Designing a minibinder against a bacterial WYL domain-containing protein

The target is a WYL domain-containing protein from bacteria.

Target sequence: MPIQYISRLEKTYYLHEGVTKTGKPRYYISLKSEGKLLDIMPEDFEIYENPSGQVYCRKIPKKTITDEEVAIVEQGMEQFSKIEYYKIDVKQKTIHVFIANQDTDSLLEIFSAGREQKEARRLLIQAIDYSAYMEFVLTNDKARLFTVRRYCFLGSVDDWIKVGKPGRLDELVKEYVRHLGEDSYYELF

Starting binder sequence: GDLDVDYSGLSEEQKAHLDKVEDAIQEQAANGYLEVAARLAEIVAENWPELKDQVLEIYRQVMARQ

Co-folded model of the target and the binder:
């Protein structure tokens, strides 16, 4: 039975086997239900869905960021930010903070009260679009020092910029996540 | 809205609800969030089956303009 993955957007993906230009096995995810489908997950690989709802087959990454460090960011988002709908994603040495792109309260007002409204609201929240707005980058592995980055939308930049000085994750989280979803975010340098 | 969708037989409350749905779908599509627009239409159609034909037609017409 072919491996299937159902995304949070309720799309069914299939795991395919192909070949690289040098003839080695290559694994990829596709909505196509036909082709060279795999029944068993290849060793050291996983199906990964990012906060934007994109689905990949990838090698299981080495763990550089600790669970405790992720928890610091999650707790900081709850304690110091007004953001209700966010997702935390870790890649290599970076903790990415994803924020809902939609005015979630406005969208959710489409649904009336009741149990069916509760399920519809849950499904909508799962389907909304998220973009990364802040990053905590591990820059000193031994001392566990991080830097903060935000996205700069100025046309001459249009890229991530470093804000502030390196520091301990808990202090940086307390200092910076309060700006997410606020006009002051765009003033951070 | 300004779409060609048949609201015959719907109550004023249902028409008002569809106007909000149309506005939300149009806003998401105009901002480039096409998958959100599609998912919103599907969710509304599932939760208000009596409006399903109208919601899906709204979605089809909004997407045709993209």
């Amino acid at each position: 039975m072919p491996i299937q993955y159902i995304s949070r957007l309720e799309k069914t993906y299939y795991l395919h086997e192909g070949v690289t230009k040098t003839g080695k096995p290559r694994y990829y995810i596709s909505l196509k239900s036909e082709g060279k489908l795999l029944d068993i997950m290849p060793e050291d690989f996983e199906i990964y869905e990012n906060p934007s709802g994109q689905v990949y087959c990838r090698k299981i990454p080495k763990k550089t960021i600790t669970d405790e460090e992720v928890a610091i960011v999650e707790q900081g988002m709850e304690q110091f930010s007004k953001i209700e709908y966010y997702k935390i994603d870790v890649k290599q040495k970076t903790i990415h903070v994803f924020i809902a792109n939609q005015d979630t309260d406005s969208l959710l007002e489409i649904f009336s009260a009741g149990r069916e409204q509760k399920e519809a609201r849950r499904l909508l929240i799962q389907a909304i679009d998220y973009s990364a707005y802040m990053e905590f980058v591990l820059t000193n592995d031994k001392a566990r020092l991080f830097t903060v980055r935000r996205y700069c939308f100025l046309g001459s930049v249009d890229d991530w910029i470093k804000v502030g000085k390196p520091g301990r994750l808990d202090e940086l989280v307390k200092e910076y996540v309060r700006h997410l979803g606020e006009d002051s975010y765009y003033e951070l340098f | 809205g300004d779409l060609d969708v048949d609201y015959s037989g719907l109550s004023e409350e249902q028409k008002a609800h569809l106007d909000k749905v149309e506005d939300a779908i149009q806003e998401q599509a105009a901002n480039g969030y096409l998958e959100v627009a599609a998912r919103l239409a599907e969710i509304v159609a599932e939760n208000w089956p009596e409006l399903k034909d109208q919601v899906l037609e709204i979605y089809r017409q909004v997407m045709a303009r993209q």

All structures here, and all verdicts on whether a substitution strengthens, weakens or preserves binding, are computed rather than measured.

The first candidate changes Arg39 to Tyr and Val44 to Tyr, both in the binder's second helix, and is far inferior by the score. In the starting design, Arg39 forms a salt bridge with target Glu10 and lies against target Ala127, while Val44 meets target Phe111. The candidate has no reliable modelled placement. Losing the charge or crowding the interface with rings could each be responsible.

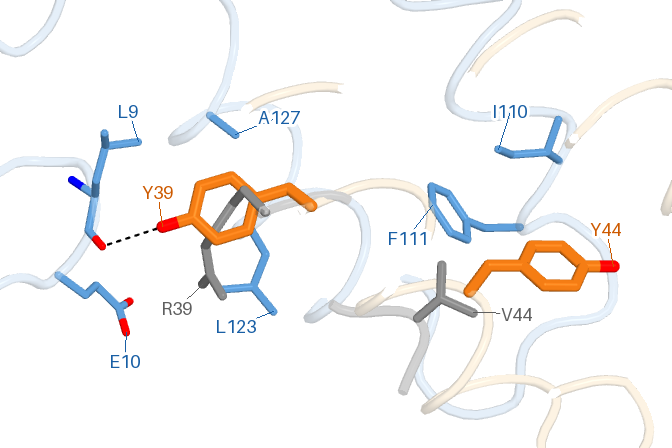
Arg39 to Tyr and Val44 to Tyr, with old side chains in gray, new ones in orange, and target residues including Glu10, Phe111 and Ala127 in blue. Dashes in these pictures mark polar contacts in a single prediction; only those that persist from model to model count as bonds in the text.

Changing Tyr33 to His and Leu40 to Lys is predicted to be very harmful. In the parent sequence, meaning the best design so far, loop residue Tyr33 rests on target Asn101 and Asp129, and Leu40 in the second helix touches target Ile110. No dependable complex emerges. A charged lysine plausibly suits that nonpolar neighbor poorly, though its effect cannot be separated from the histidine's.

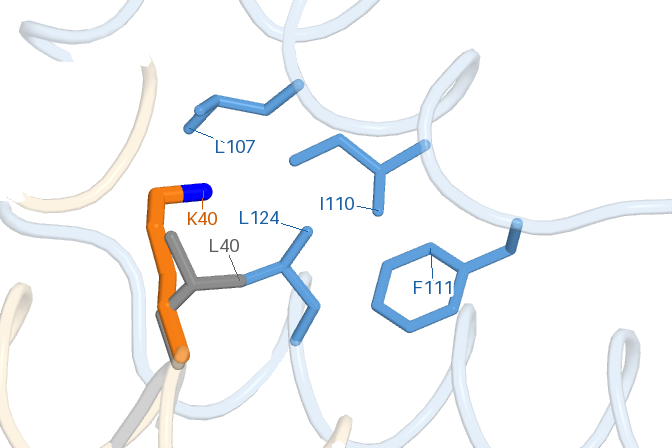
Leu40 to Lys, overlaid on the parent's pose, with target Leu107, Ile110, Phe111 and Leu124.

Tyr33 to Thr, made alone, is predicted to be harmless but no improvement, so the parent sequence stays. The small threonine gives up the ring's contacts and only grazes target Gln102 and Asp129, while binder Trp48 picks up target Ala120. This loop position apparently can do without an aromatic ring.

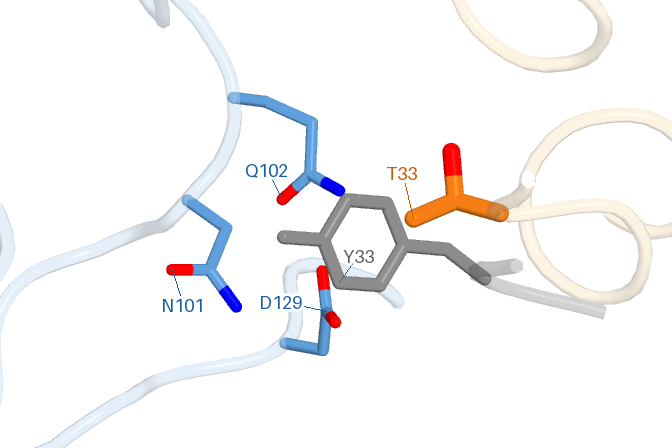
Tyr33 to Thr beside target Asn101, Gln102 and Asp129.

Replacing Val21 with Glu in the binder's first helix gives a far inferior candidate by the score. The valine only brushes target Ile110, so lost contact hardly explains why the candidate cannot be placed with confidence. The carboxylate may be poorly tolerated near that nonpolar side chain, or it may disturb the packing of the binder's own helices.

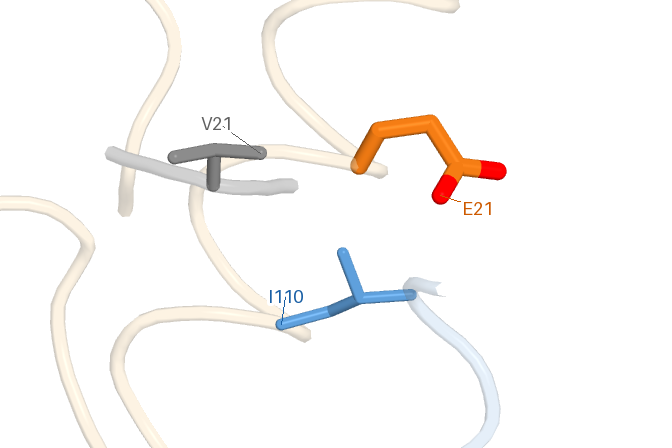
Val21 to Glu, overlaid on the parent's pose, with target Ile110.

Glu35 to Asn, in the binder's second helix, is superior by the score and enters the parent sequence. The glutamate forms a salt bridge with target Lys11, whereas the neutral asparagine makes no lasting contact with the target. The contacts therefore do not explain the gain. In general, a salt bridge can be worth less than it looks, because both charges must shed water to pair.

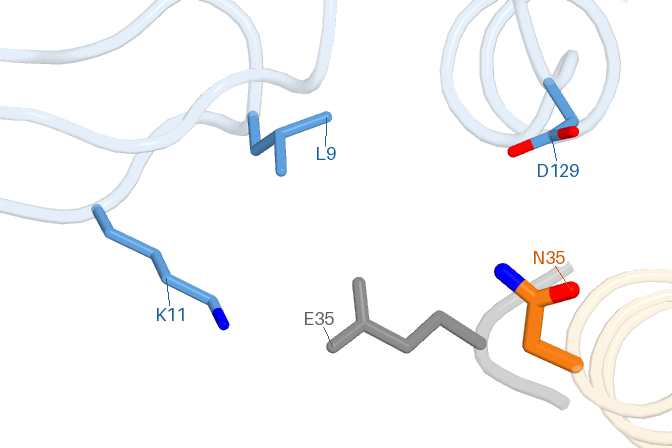
Glu35 to Asn with target Leu9, Lys11 and Asp129.

The next candidate combines Arg39 to Pro with Asn47 to Leu in the second helix, and is far inferior by the score. In the parent, Arg39 touches target Ala127, while Asn47 touches target Ala120 and makes a backbone hydrogen bond to target Arg115. The candidate's placement is too uncertain to show new contacts. Proline lacks the amide hydrogen that a helix needs, making it a reasonable suspect, but the leucine may contribute.

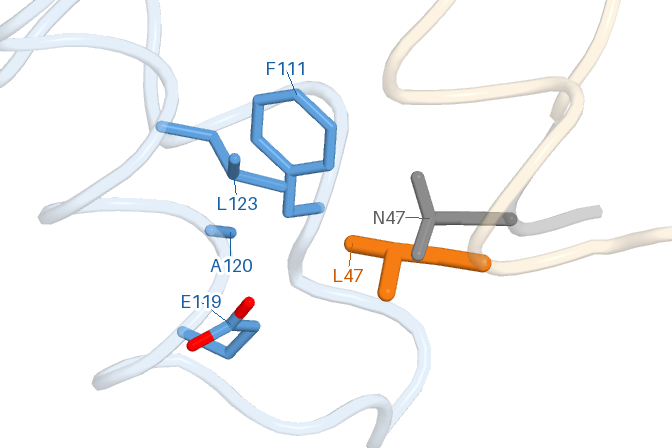
Asn47 to Leu with target Phe111, Glu119, Ala120 and Leu123.

Asn47 to Tyr is predicted to be helpful, and it joins Asn35 in the parent sequence. The tyrosine keeps the backbone hydrogen bond to target Arg115 and the contact with Ala120, and extends to target Gln117, Glu119 and Leu123. Elsewhere, binder His17 gains target Ala113 and binder Trp48 gains target Gln117. The ring probably helps by covering a partly polar, partly nonpolar surface beyond the reach of asparagine.

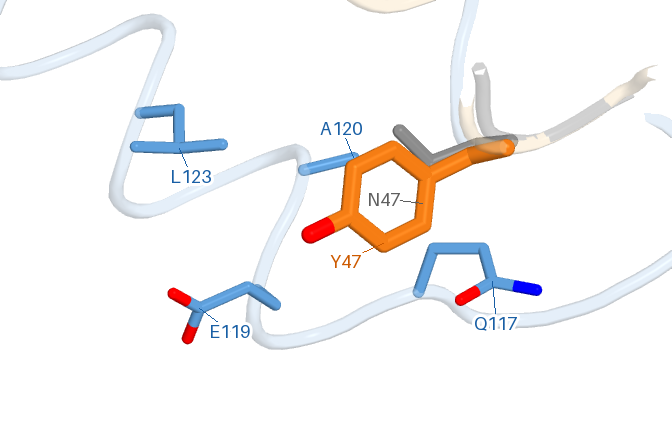
Asn47 to Tyr with target Gln117, Glu119, Ala120 and Leu123.

In the binder's third helix, Val62 to Thr comes out about level by the score and is not kept. Neither side chain has a persistent target contact, although binder Tyr33 loses its contact with target Asp129. A swap of similar size away from the interface seems to matter little here.

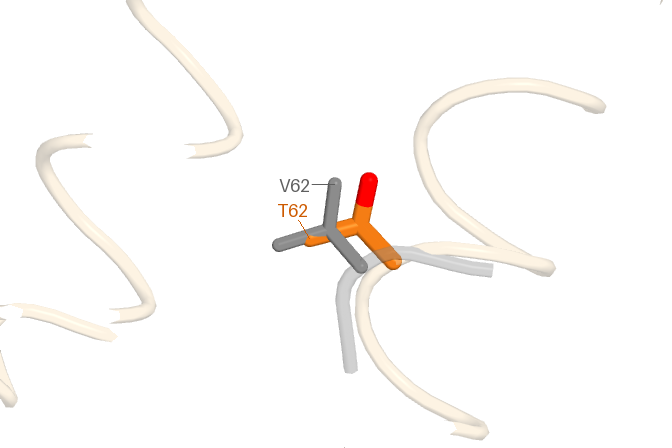
Val62 to Thr, with no target residue near enough to be drawn.

Together, Ile43 to Val in the second helix and Glu50 to Lys in the third are predicted to be harmful. Valine reaches the same target residues as isoleucine (Phe111, Ala120, Leu123 and Leu124), but with one carbon fewer. Lysine loses the glutamate's salt bridge to target Arg115 and finds no steady partner. Binder His17 and Tyr47 also lose hydrogen bonds, despite added packing elsewhere on target Ile110 and Phe111. Either a looser fit or the reversed charge could account for the decline.

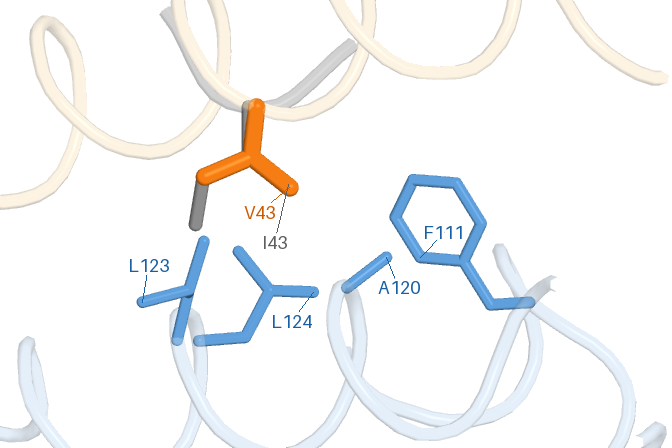
Ile43 to Val among target Phe111, Ala120, Leu123 and Leu124.

With Tyr33 changed to Gln, the candidate is inferior by the score. The glutamine stays against target Asp129 and hydrogen bonds to target Gln102, but leaves target Asn101. Binder Val36 loses target Gln102, while binder Leu40 gains target Ile110. The new hydrogen bond may not repay the cost of fixing a long, flexible side chain and disturbing nearby packing.

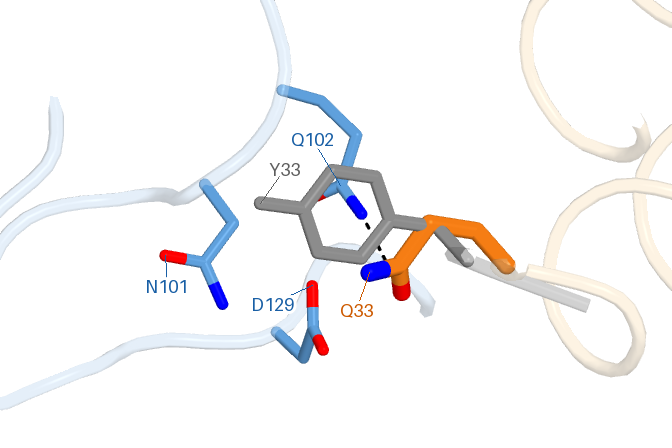
Tyr33 to Gln with target Asn101, Gln102 and Asp129.

Tyr47 to Trp is predicted to be strongly harmful. The tryptophan lies against target Glu116 and Glu119, giving up the tyrosine's contacts with target Gln117, Ala120 and Leu123 and its backbone hydrogen bond to Arg115. Binder Ile43 also loses target Ala120. The double ring appears too bulky to sit where tyrosine does, so Tyr47 stays.

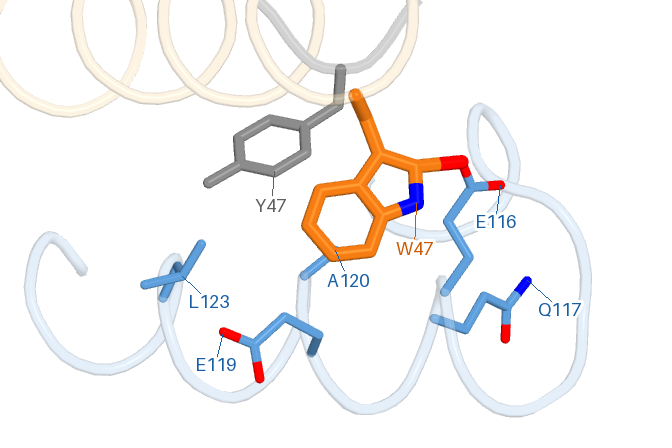
Tyr47 to Trp with target Glu116, Gln117, Glu119, Ala120 and Leu123.

Changing Gln28 to Leu in the first helix makes the binder inferior by the score. Both side chains touch target Leu107, but the glutamine hydrogen bonds to target Gln102, where leucine can only lean against it. Binder His17 also loses its hydrogen bond to the backbone of target Ile110. Some packing is gained elsewhere, yet the result suggests that the target's amide is better served by a polar partner at this position.

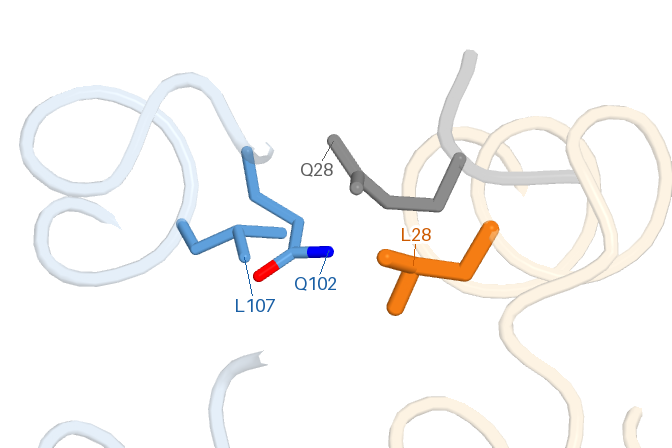
Gln28 to Leu with target Gln102 and Leu107.

By the score, Arg39 to Leu is far inferior to the parent sequence. The arginine sits against target Ala127, whereas leucine only skims target Leu123, Leu124 and Ala127. This single substitution shows that the position matters in its own right. Arginine's reach or charge may be the reason, although its initial salt bridge to target Glu10 is not a steady feature of this parent, and the contacts do not fully explain so large a drop.

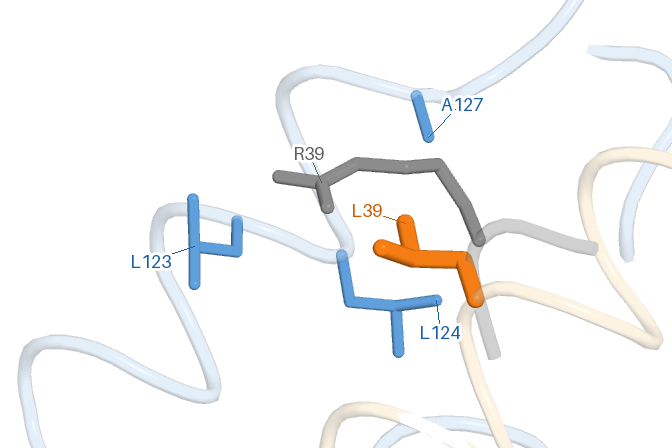
Arg39 to Leu with target Leu123, Leu124 and Ala127.

Tyr33 to Phe is predicted to be harmless, with no advantage to carry forward. Phenylalanine rests on target Asn101 and Asp129 just as tyrosine does, which suggests that the tyrosine's hydroxyl contributes little.

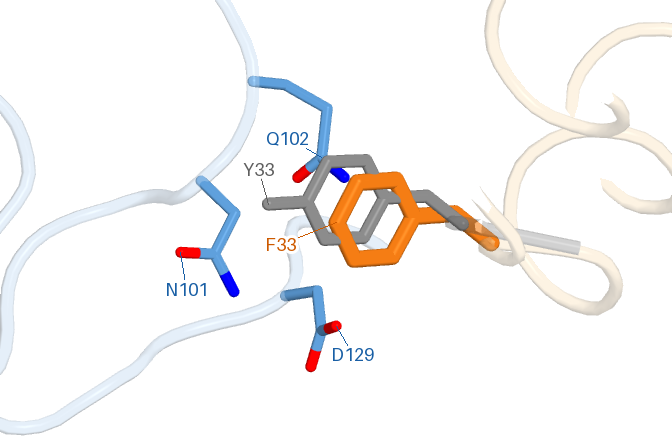
Tyr33 to Phe with target Asn101, Gln102 and Asp129.

Pairing Ala24 to Ile in the first helix with Val44 to Ala in the second is predicted to be very harmful. In the parent, Ala24 sits against target Ile110 and Val44 lightly touches target Phe111. The candidate yields no trustworthy arrangement of the two proteins. Isoleucine might crowd a close approach to the target, or alanine might leave a gap in the nonpolar packing.

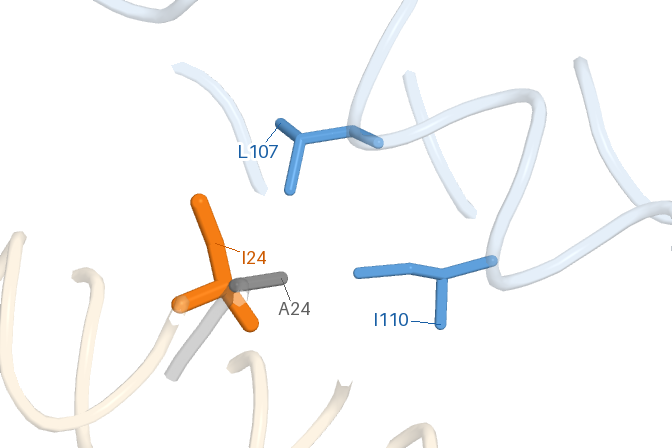
Ala24 to Ile with target Leu107 and Ile110.

A candidate carrying Tyr33 to Met and Leu40 to Ala is far inferior by the score. The parent's Tyr33 contacts target Asn101 and Asp129, and its Leu40 contacts target Leu124, but the new residues cannot be placed reliably. Since position 33 tolerates threonine and phenylalanine, suspicion falls on the loss of leucine's nonpolar bulk. However, both Leu40 substitutions come with a change at position 33, so this remains an inference.

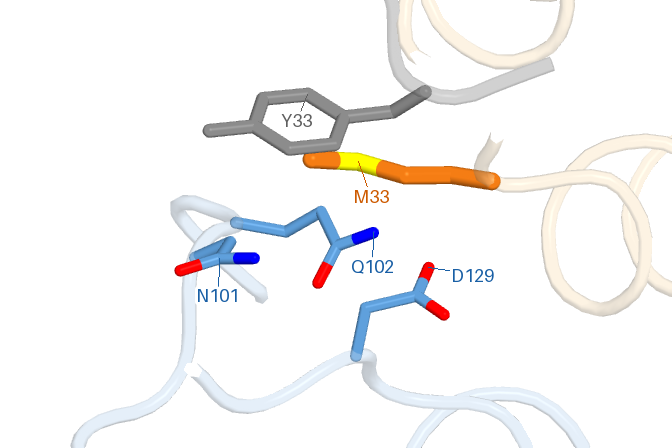
Tyr33 to Met with target Asn101, Gln102 and Asp129.

Tyr33 to Ser and Trp48 to Glu, both in binder loops, are together superior by the score and pass into the parent sequence. Serine replaces the ring's packing with hydrogen bonds to target Gln102 and Asp129. Glutamate trades the tryptophan's contacts with target Phe111, Arg115, Gln117 and Ala120 for a hydrogen bond to Gln117. Binder His17 and Leu40 gain packing against target Ile110, and binder Val36 against target Asp129, while the hydrogen bonds of His17 and Tyr47 to the target disappear. Smaller polar residues may suit these polar target loops, but neither substitution can be credited alone.

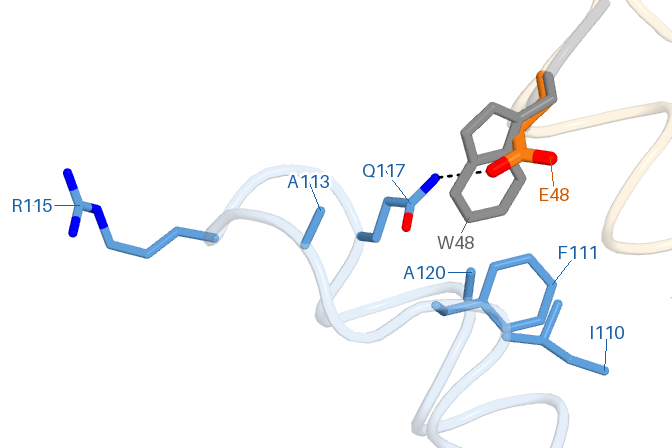
Trp48 to Glu with target residues including Phe111, Arg115, Gln117 and Ala120.

That candidate is the best overall, far superior to the starting design by the score and with a confidently predicted interface. It carries Tyr33 to Ser, Glu35 to Asn, Asn47 to Tyr and Trp48 to Glu.

Final binder sequence: GDLDVDYSGLSEEQKAHLDKVEDAIQEQAANGSLNVAARLAEIVAEYEPELKDQVLEIYRQVMARQ

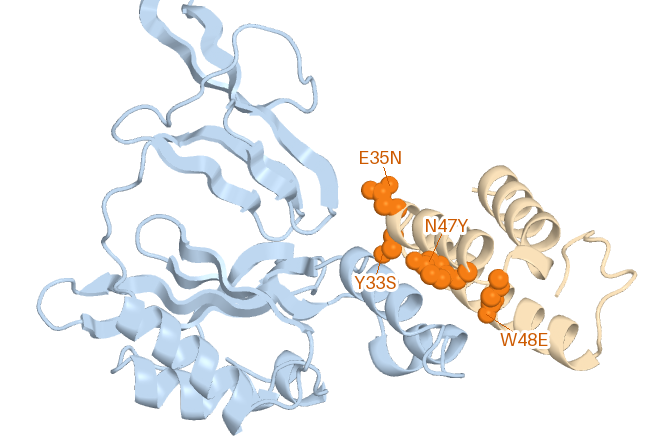
The final complex, with the target in pale blue, the binder in pale orange and the side chains that differ from the start as orange spheres.

The predictions favor a binder that lays a nonpolar face against the target's helices. Binder Leu40, Ile43 and Val44 together cover target Ile110, Phe111, Ala120, Leu123 and Leu124, with binder His17 also meeting Ile110. At binder position 47, tyrosine is preferred to both asparagine and tryptophan, and it spans target Glu119, Ala120 and Leu123. At position 39, beside target Ala127, the long, charged arginine is strongly preferred to leucine.

Toward the target's loops, the predictions favor hydrogen bonding: binder Gln28 to target Gln102 and, tested only as a pair, Ser33 to target Gln102 and Asp129 and Glu48 to target Gln117. Binder Val36 adds packing against target Gln102, Ile128 and Asp129, and neutral Asn35 is preferred to a salt-bridging glutamate. The predictions argue against glutamate at binder position 21, leucine at 28 or 39, glutamine at 33 and tryptophan at 47. Less certainly, because the evidence comes from paired substitutions, they discourage charging or shrinking Leu40, resizing Ala24, Ile43 or Val44, reversing the charge of Glu50, and putting proline in the second helix.